Engineer: Which surface of bacterial L-fucose mutarotase does this 93-residue minibinder cover?

The target sequence is: MLNKIPKLLAPELVKAMMEMGHGDELVLADANFPGHALHSRVIRCDGTGIPELLDAILELFPLDHYADYQAALMSVVPGDSTVPVVWDTYKEIISGHDKEAVISHEERFAFYTRARSAYAIVVTGEEALYGNIILKKGVIKSV

The starting binder is: SNEEYEELIEMLENLIEDVEEYADEDDEEMQELLKMMKKILKLMEEGASAEEVKEAYNEAKEYVDEHIKSYRSEQTIDLLEYIVEQLIELEQQ

Analyst: It covers a patch of helices and loops. On the target, P34, A37, L38, F109 and Y112 offer nonpolar surface, R108 and R116 add positive charge, and N32 and L129 lie in loops. The binder meets them with helices 1 and 4. All structures and binding outcomes here are computed, with no measurements behind them. Each round is built on and compared with the reference, the best design so far.

Engineer: What comes of Q75→F with E81→Q, on the binder's helix 4?

Analyst: The pair ranks worse. F75 keeps glutamine's contact with target N32 and adds P34. Q81 still rests on target F109 but loses the salt bridge to R108. The lost charge may outweigh the added packing, though the swaps aren't separated.

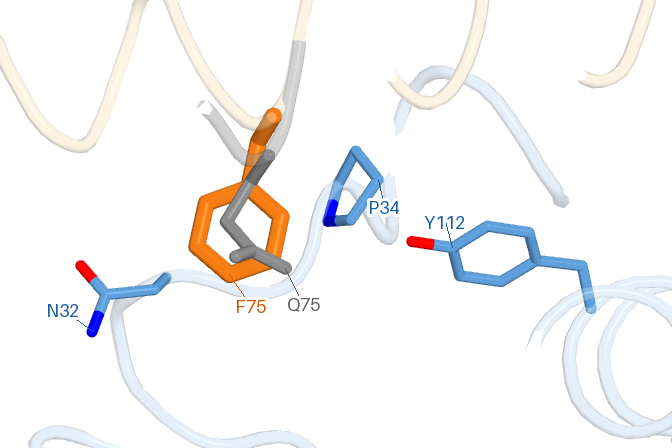
Q75→F near target N32, P34 and Y112, with the old side chain gray, the new one orange and target residues blue. Dashes in these pictures mark polar contacts in a single prediction; the description keeps to bonds found in a majority of the models.

Engineer: And M11→Y, N14→I and D78→F together?

Analyst: Predicted affinity decreases sharply. In the reference, helix 1 sets M11 against target L38 and R116, and N14 against target A37, while D78 on helix 4 pairs with target R108. The variant cannot be placed reliably, so crowding and a lost salt bridge are only possible explanations.

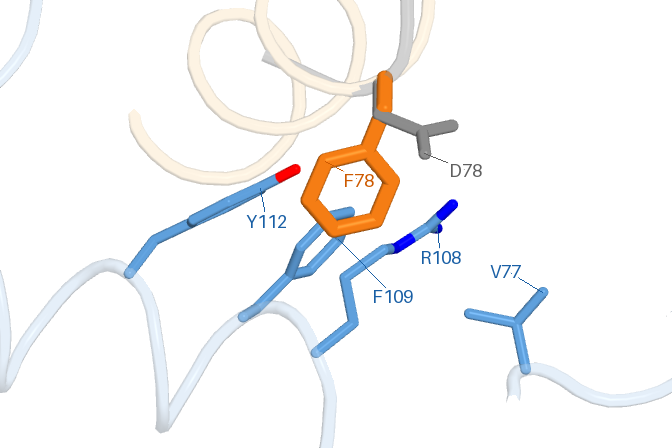
D78→F laid onto the earlier design's pose, with target V77, R108, F109 and Y112.

Engineer: What about D78→E alone?

Analyst: It ranks lower. Glutamate preserves the salt bridge to target R108 but gives up aspartate's packing against R108 and Y112. Binder Q75 gains a hydrogen bond to the backbone of target N32, apparently too little to compensate. Side-chain length seems to matter here.

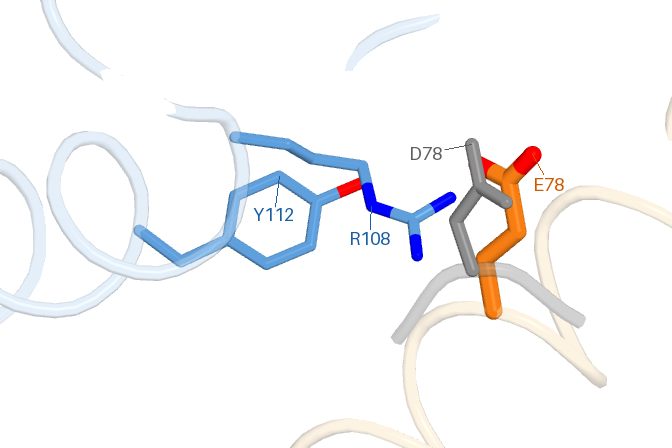
D78→E beside target R108 and Y112.

Engineer: And D78→V?

Analyst: That is predicted to weaken binding. Valine lies against target R108 and Y112 as aspartate does, but cannot form the salt bridge. Together with the previous round, this suggests the position needs both a compact fit and a negative charge.

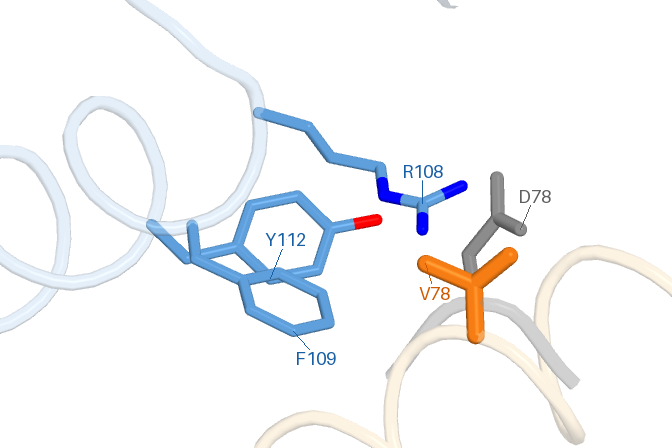
D78→V beside target R108, F109 and Y112.

Engineer: How do E62→A and Y71→N fare?

Analyst: They rank better, and both enter the reference. Position 62, on helix 3, has no lasting target contact either way. On helix 4, Y71 touches target N32 and L129, whereas the smaller asparagine touches only L129. Binder L79 also loses target Y112. These contacts don't explain the gain, and neither swap can take sole credit.

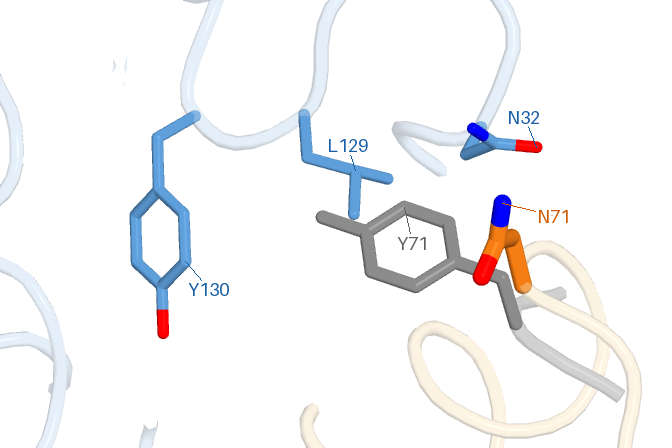
Y71→N with target N32, L129 and Y130.

Engineer: What does L79→E do?

Analyst: It is computed to be highly unfavorable. L79, on helix 4, sits against target P34 and L38, and with glutamate there is no dependable model of the complex. Burying a charge against these nonpolar side chains probably costs hydration without supplying a partner.

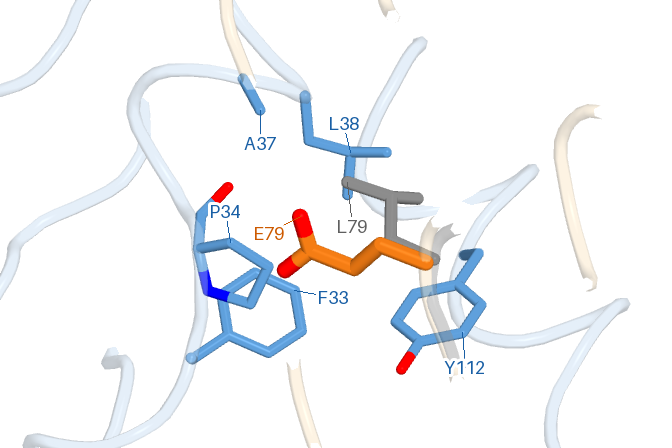
L79→E laid onto the earlier design's pose, with target F33, P34, A37, L38 and Y112.

Engineer: Suppose the swaps are N71→E, E81→Q and Y82→H?

Analyst: The design ranks far lower, and its placement is uncertain. In the reference, binder N71 touches target L129, and binder E81 pairs with target R108. Binder Y82 lies against target F109, Y112 and R116 while hydrogen bonding to T113 and R116. Histidine may be too short for that role, but the other swaps could contribute.

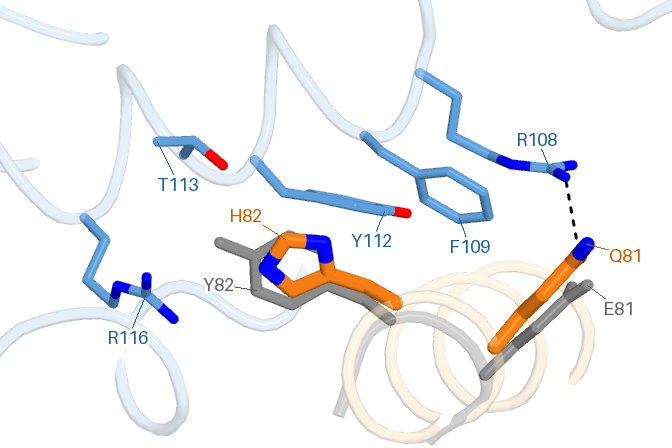
Y82→H and E81→Q with target R108, F109, Y112, T113 and R116.

Engineer: What about R72→Y, D78→L and Q86→E, all on helix 4?

Analyst: Predicted affinity decreases. Y72 drops arginine's contact with target N32. L78 touches target R108 but lacks aspartate's salt bridge and its contact with Y112. E86 turns a glancing contact with target R116 into a salt bridge, and binder L79 regains target Y112, yet the losses appear to dominate.

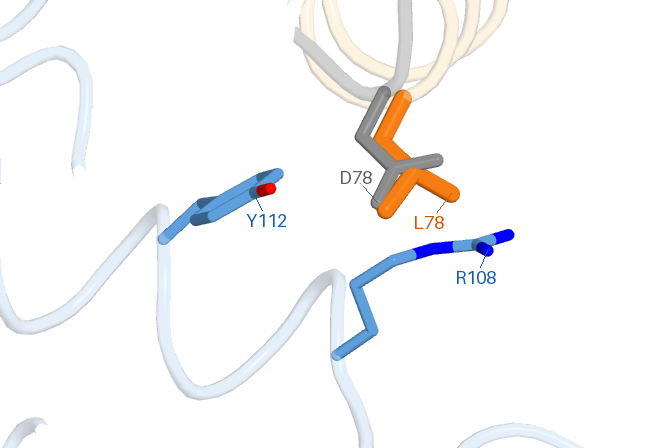
D78→L beside target R108 and Y112.

Engineer: And E7→L with D78→T?

Analyst: That ranks much worse. On helix 1, L7 only grazes target R116, where glutamate forms a salt bridge. T78 contacts target R108 and Y112 without a charge. The binder shifts, and its N71 leaves target L129. Plausibly, the acids help hold it in register against the arginines.

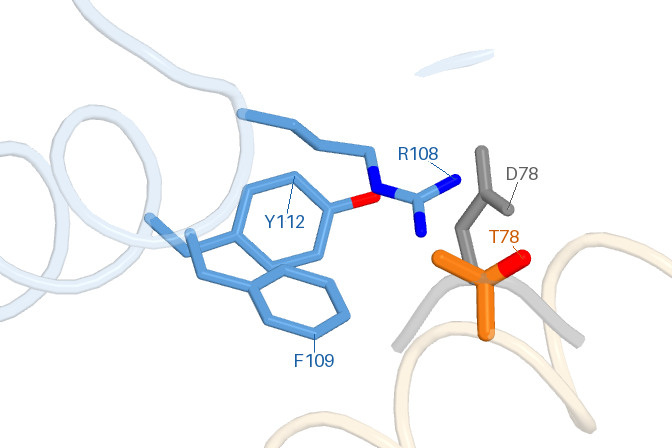
D78→T beside target R108, F109 and Y112.

Engineer: Where do Y5→L, D26→E and L79→V land?

Analyst: They rank higher, and all three are carried forward. Position 5 on helix 1 and loop position 26 make no consistent target contact. V79 keeps target P34 and trades L38 for Y112, while binder M11 also loses target L38. A smaller side chain that remains nonpolar may suit this spot, though valine's share isn't isolated.

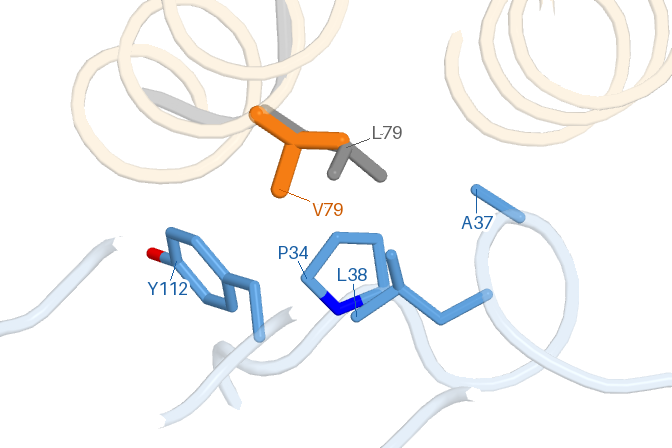
L79→V among target P34, A37, L38 and Y112.

Engineer: What happens with E21→G, E25→P and E51→A?

Analyst: The ranking is essentially unchanged, so the reference stays. These positions, in helix 1, a loop and helix 3 respectively, don't engage the target before or after, which may be why removing their charges matters little.

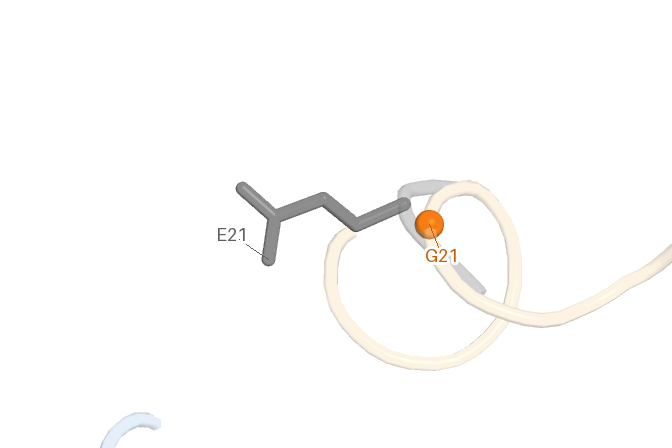
E21→G, with no target residue close enough to draw.

Engineer: And N2→E with K35→E?

Analyst: Predicted affinity holds about level, and neither is kept. These sites on helices 1 and 2 have no regular target contact with old or new side chains. Extra negative charge seems of little use without a target arginine to pair with.

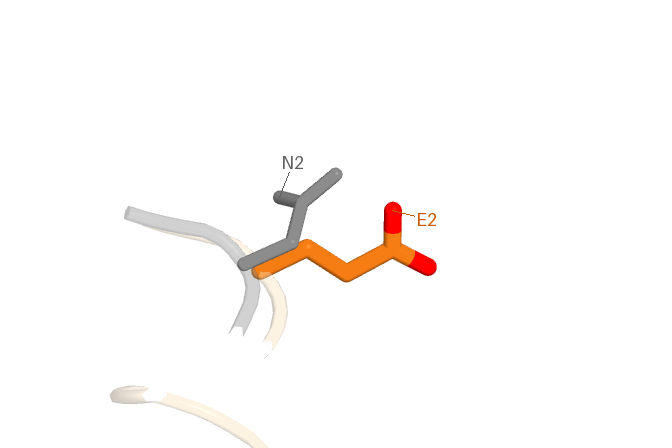
N2→E, with no target residue near enough to show.

Engineer: How about N14→D and D18→E on helix 1?

Analyst: They are predicted to weaken binding greatly. Binder N14 touches target H36 and A37, while D14 keeps only A37. E18 adds target H36 to aspartate's contact with P34. Binder Q75 gains a hydrogen bond to target Y112, and binder R72 loses target N32. A new charge against alanine may be costly, but the contacts don't explain so large a drop.

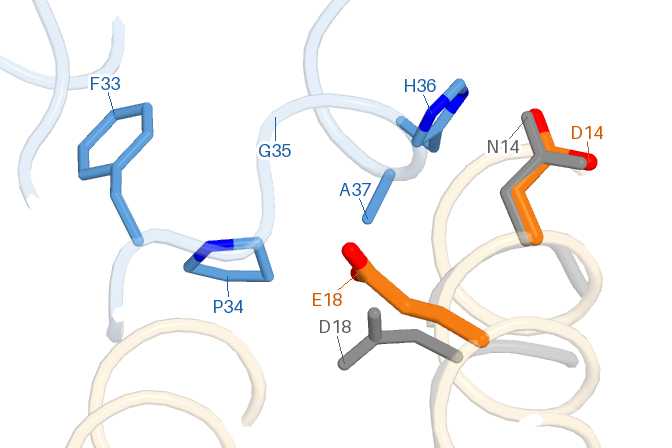
D18→E and N14→D with target F33, P34, G35, H36 and A37.

Engineer: What of N14→I with L15→M?

Analyst: This pair ranks far worse. I14 keeps target H36 and loses A37, while M15 keeps target A37 and loses leucine's contact with P34. Helix 4 changes too: its N71 leaves target L129, its R72 leaves target N32, and its Q75 exchanges packing on target N32 for a backbone hydrogen bond there and contact with P34. The original helix 1 residues may help seat the whole binder.

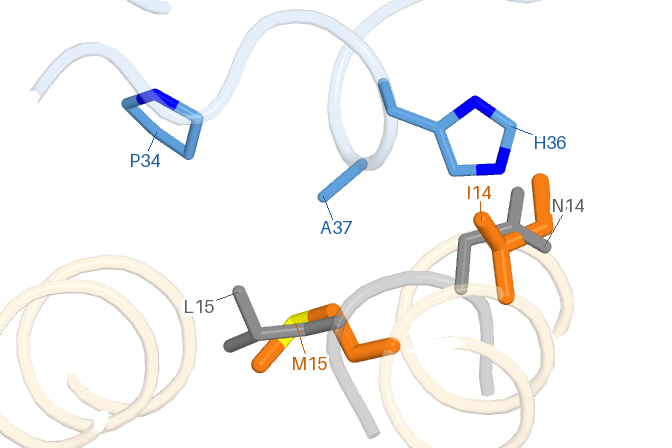
N14→I and L15→M with target P34, H36 and A37.

Engineer: And R72→N, Y82→A and Q86→F?

Analyst: The combination is computed to be very unfavorable, and no trustworthy bound arrangement emerges. In the reference, binder R72 contacts target N32, and binder Q86 skims target T113 and R116. Alanine removes both the ring and the hydrogen-bonding hydroxyl of binder Y82, a likely cause, though not an isolated one.

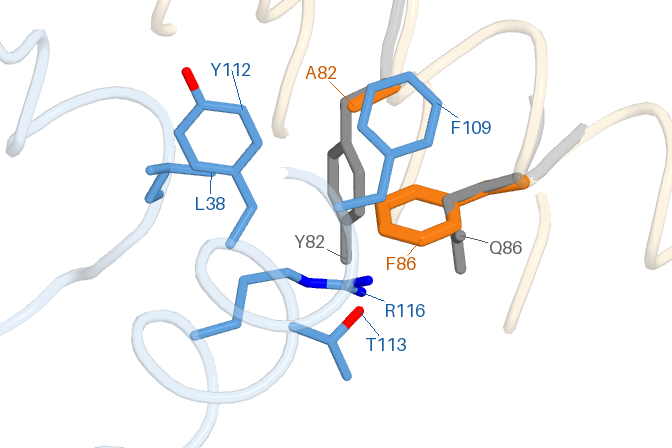
Y82→A and Q86→F laid onto the earlier design's pose, with target L38, F109, Y112, T113 and R116.

Engineer: What does S73→V do by itself?

Analyst: Predicted affinity increases, making this the reference. Neither side chain at this helix 4 position stays in contact with the target. However, binder Q75 gains a hydrogen bond to target D30, and binder V79 now reaches target L38. The effect looks indirect, perhaps through how the helix sits.

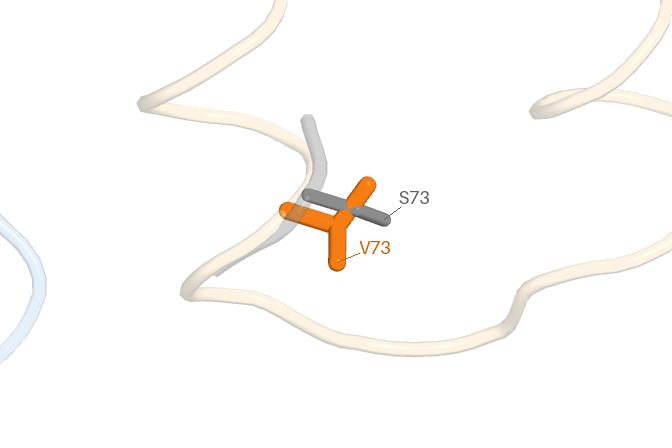
S73→V, with no target residue within drawing range.

Engineer: How do D18→T, R72→K and E85→L compare?

Analyst: They rank lower. T18 brushes target P34, as aspartate does, and also H36. K72 retains the contact with target N32, and L85, on helix 4, retains the one with target F109. With so little change in contacts, the cause is unclear.

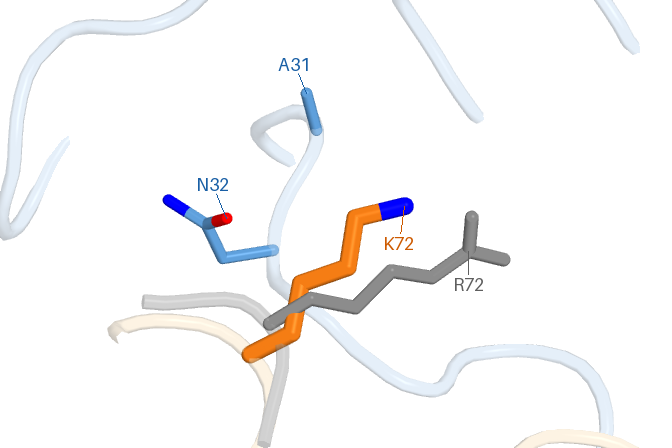
R72→K beside target A31 and N32.

Engineer: And L12→T, E25→P and Q75→H?

Analyst: That set is computed to be unfavorable. Positions 12, on helix 1, and 25 remain off the interface. H75 keeps glutamine's hydrogen bond to target D30 and contact with N32, adding F33 and P34, but binder V79 loses target L38. A ring at 75 may disturb nearby packing, or threonine may unsettle helix 1. This round can't distinguish them.

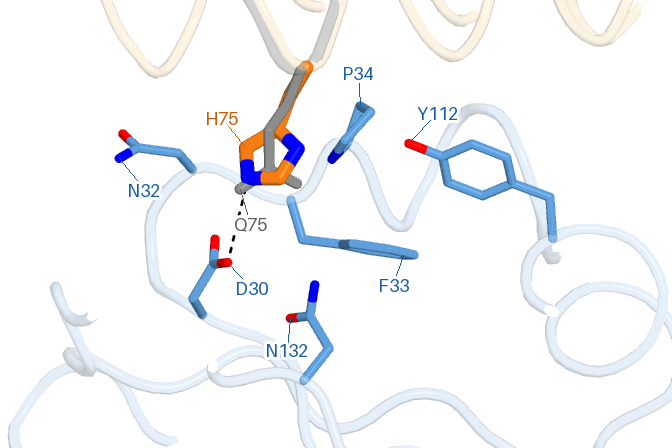
Q75→H with target D30, N32, F33, P34, Y112 and N132.

Engineer: Which design comes out best overall?

Analyst: The one carrying Y5→L, D26→E, E62→A, Y71→N, S73→V and L79→V. It ranks far better than the start, and its interface is predicted with confidence.

Its sequence is: SNEELEELIEMLENLIEDVEEYADEEDEEMQELLKMMKKILKLMEEGASAEEVKEAYNEAKAYVDEHIKSNRVEQTIDVLEYIVEQLIELEQQ

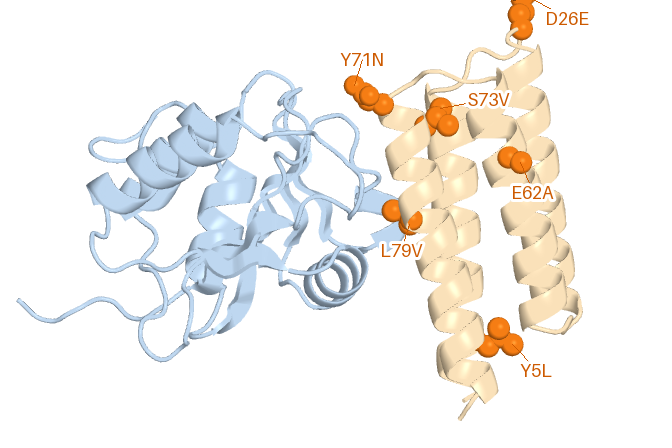
The whole final complex, with the target pale blue, the binder pale orange and side chains that differ from the start as orange spheres.

Engineer: So what does this target want from a binder?

Analyst: The predictions favor an interface carried largely by helix 4. Binder position 78 suits aspartate, which pairs with target R108 and fits against Y112. Position 79 suits a nonpolar residue such as valine against target P34, L38 and Y112. Tyrosine at 82 offers a ring for target L38, F109, Y112 and R116, plus hydrogen bonds to T113 and R116. Around these, binder Q75 hydrogen bonds to target D30, binder N71 and R72 meet target L129 and N32 respectively, and binder E81 and E85 rest on target F109. Valine at 73 helps, apparently indirectly.

On helix 1, the favored design keeps an acid at 7 and methionine at 11 against target R116, with binder N14 and L15 covering target P34, H36 and A37. Evidence for these residues, and for binder Y82, comes only from combined swaps.

The predictions argue against an acid at 79, a longer or uncharged residue at 78 and, less directly, shrinking 82 or altering 14 and 15. Extra contact alone is a poor guide, since both designs with a ring at 75 touch more of the target there and still rank lower.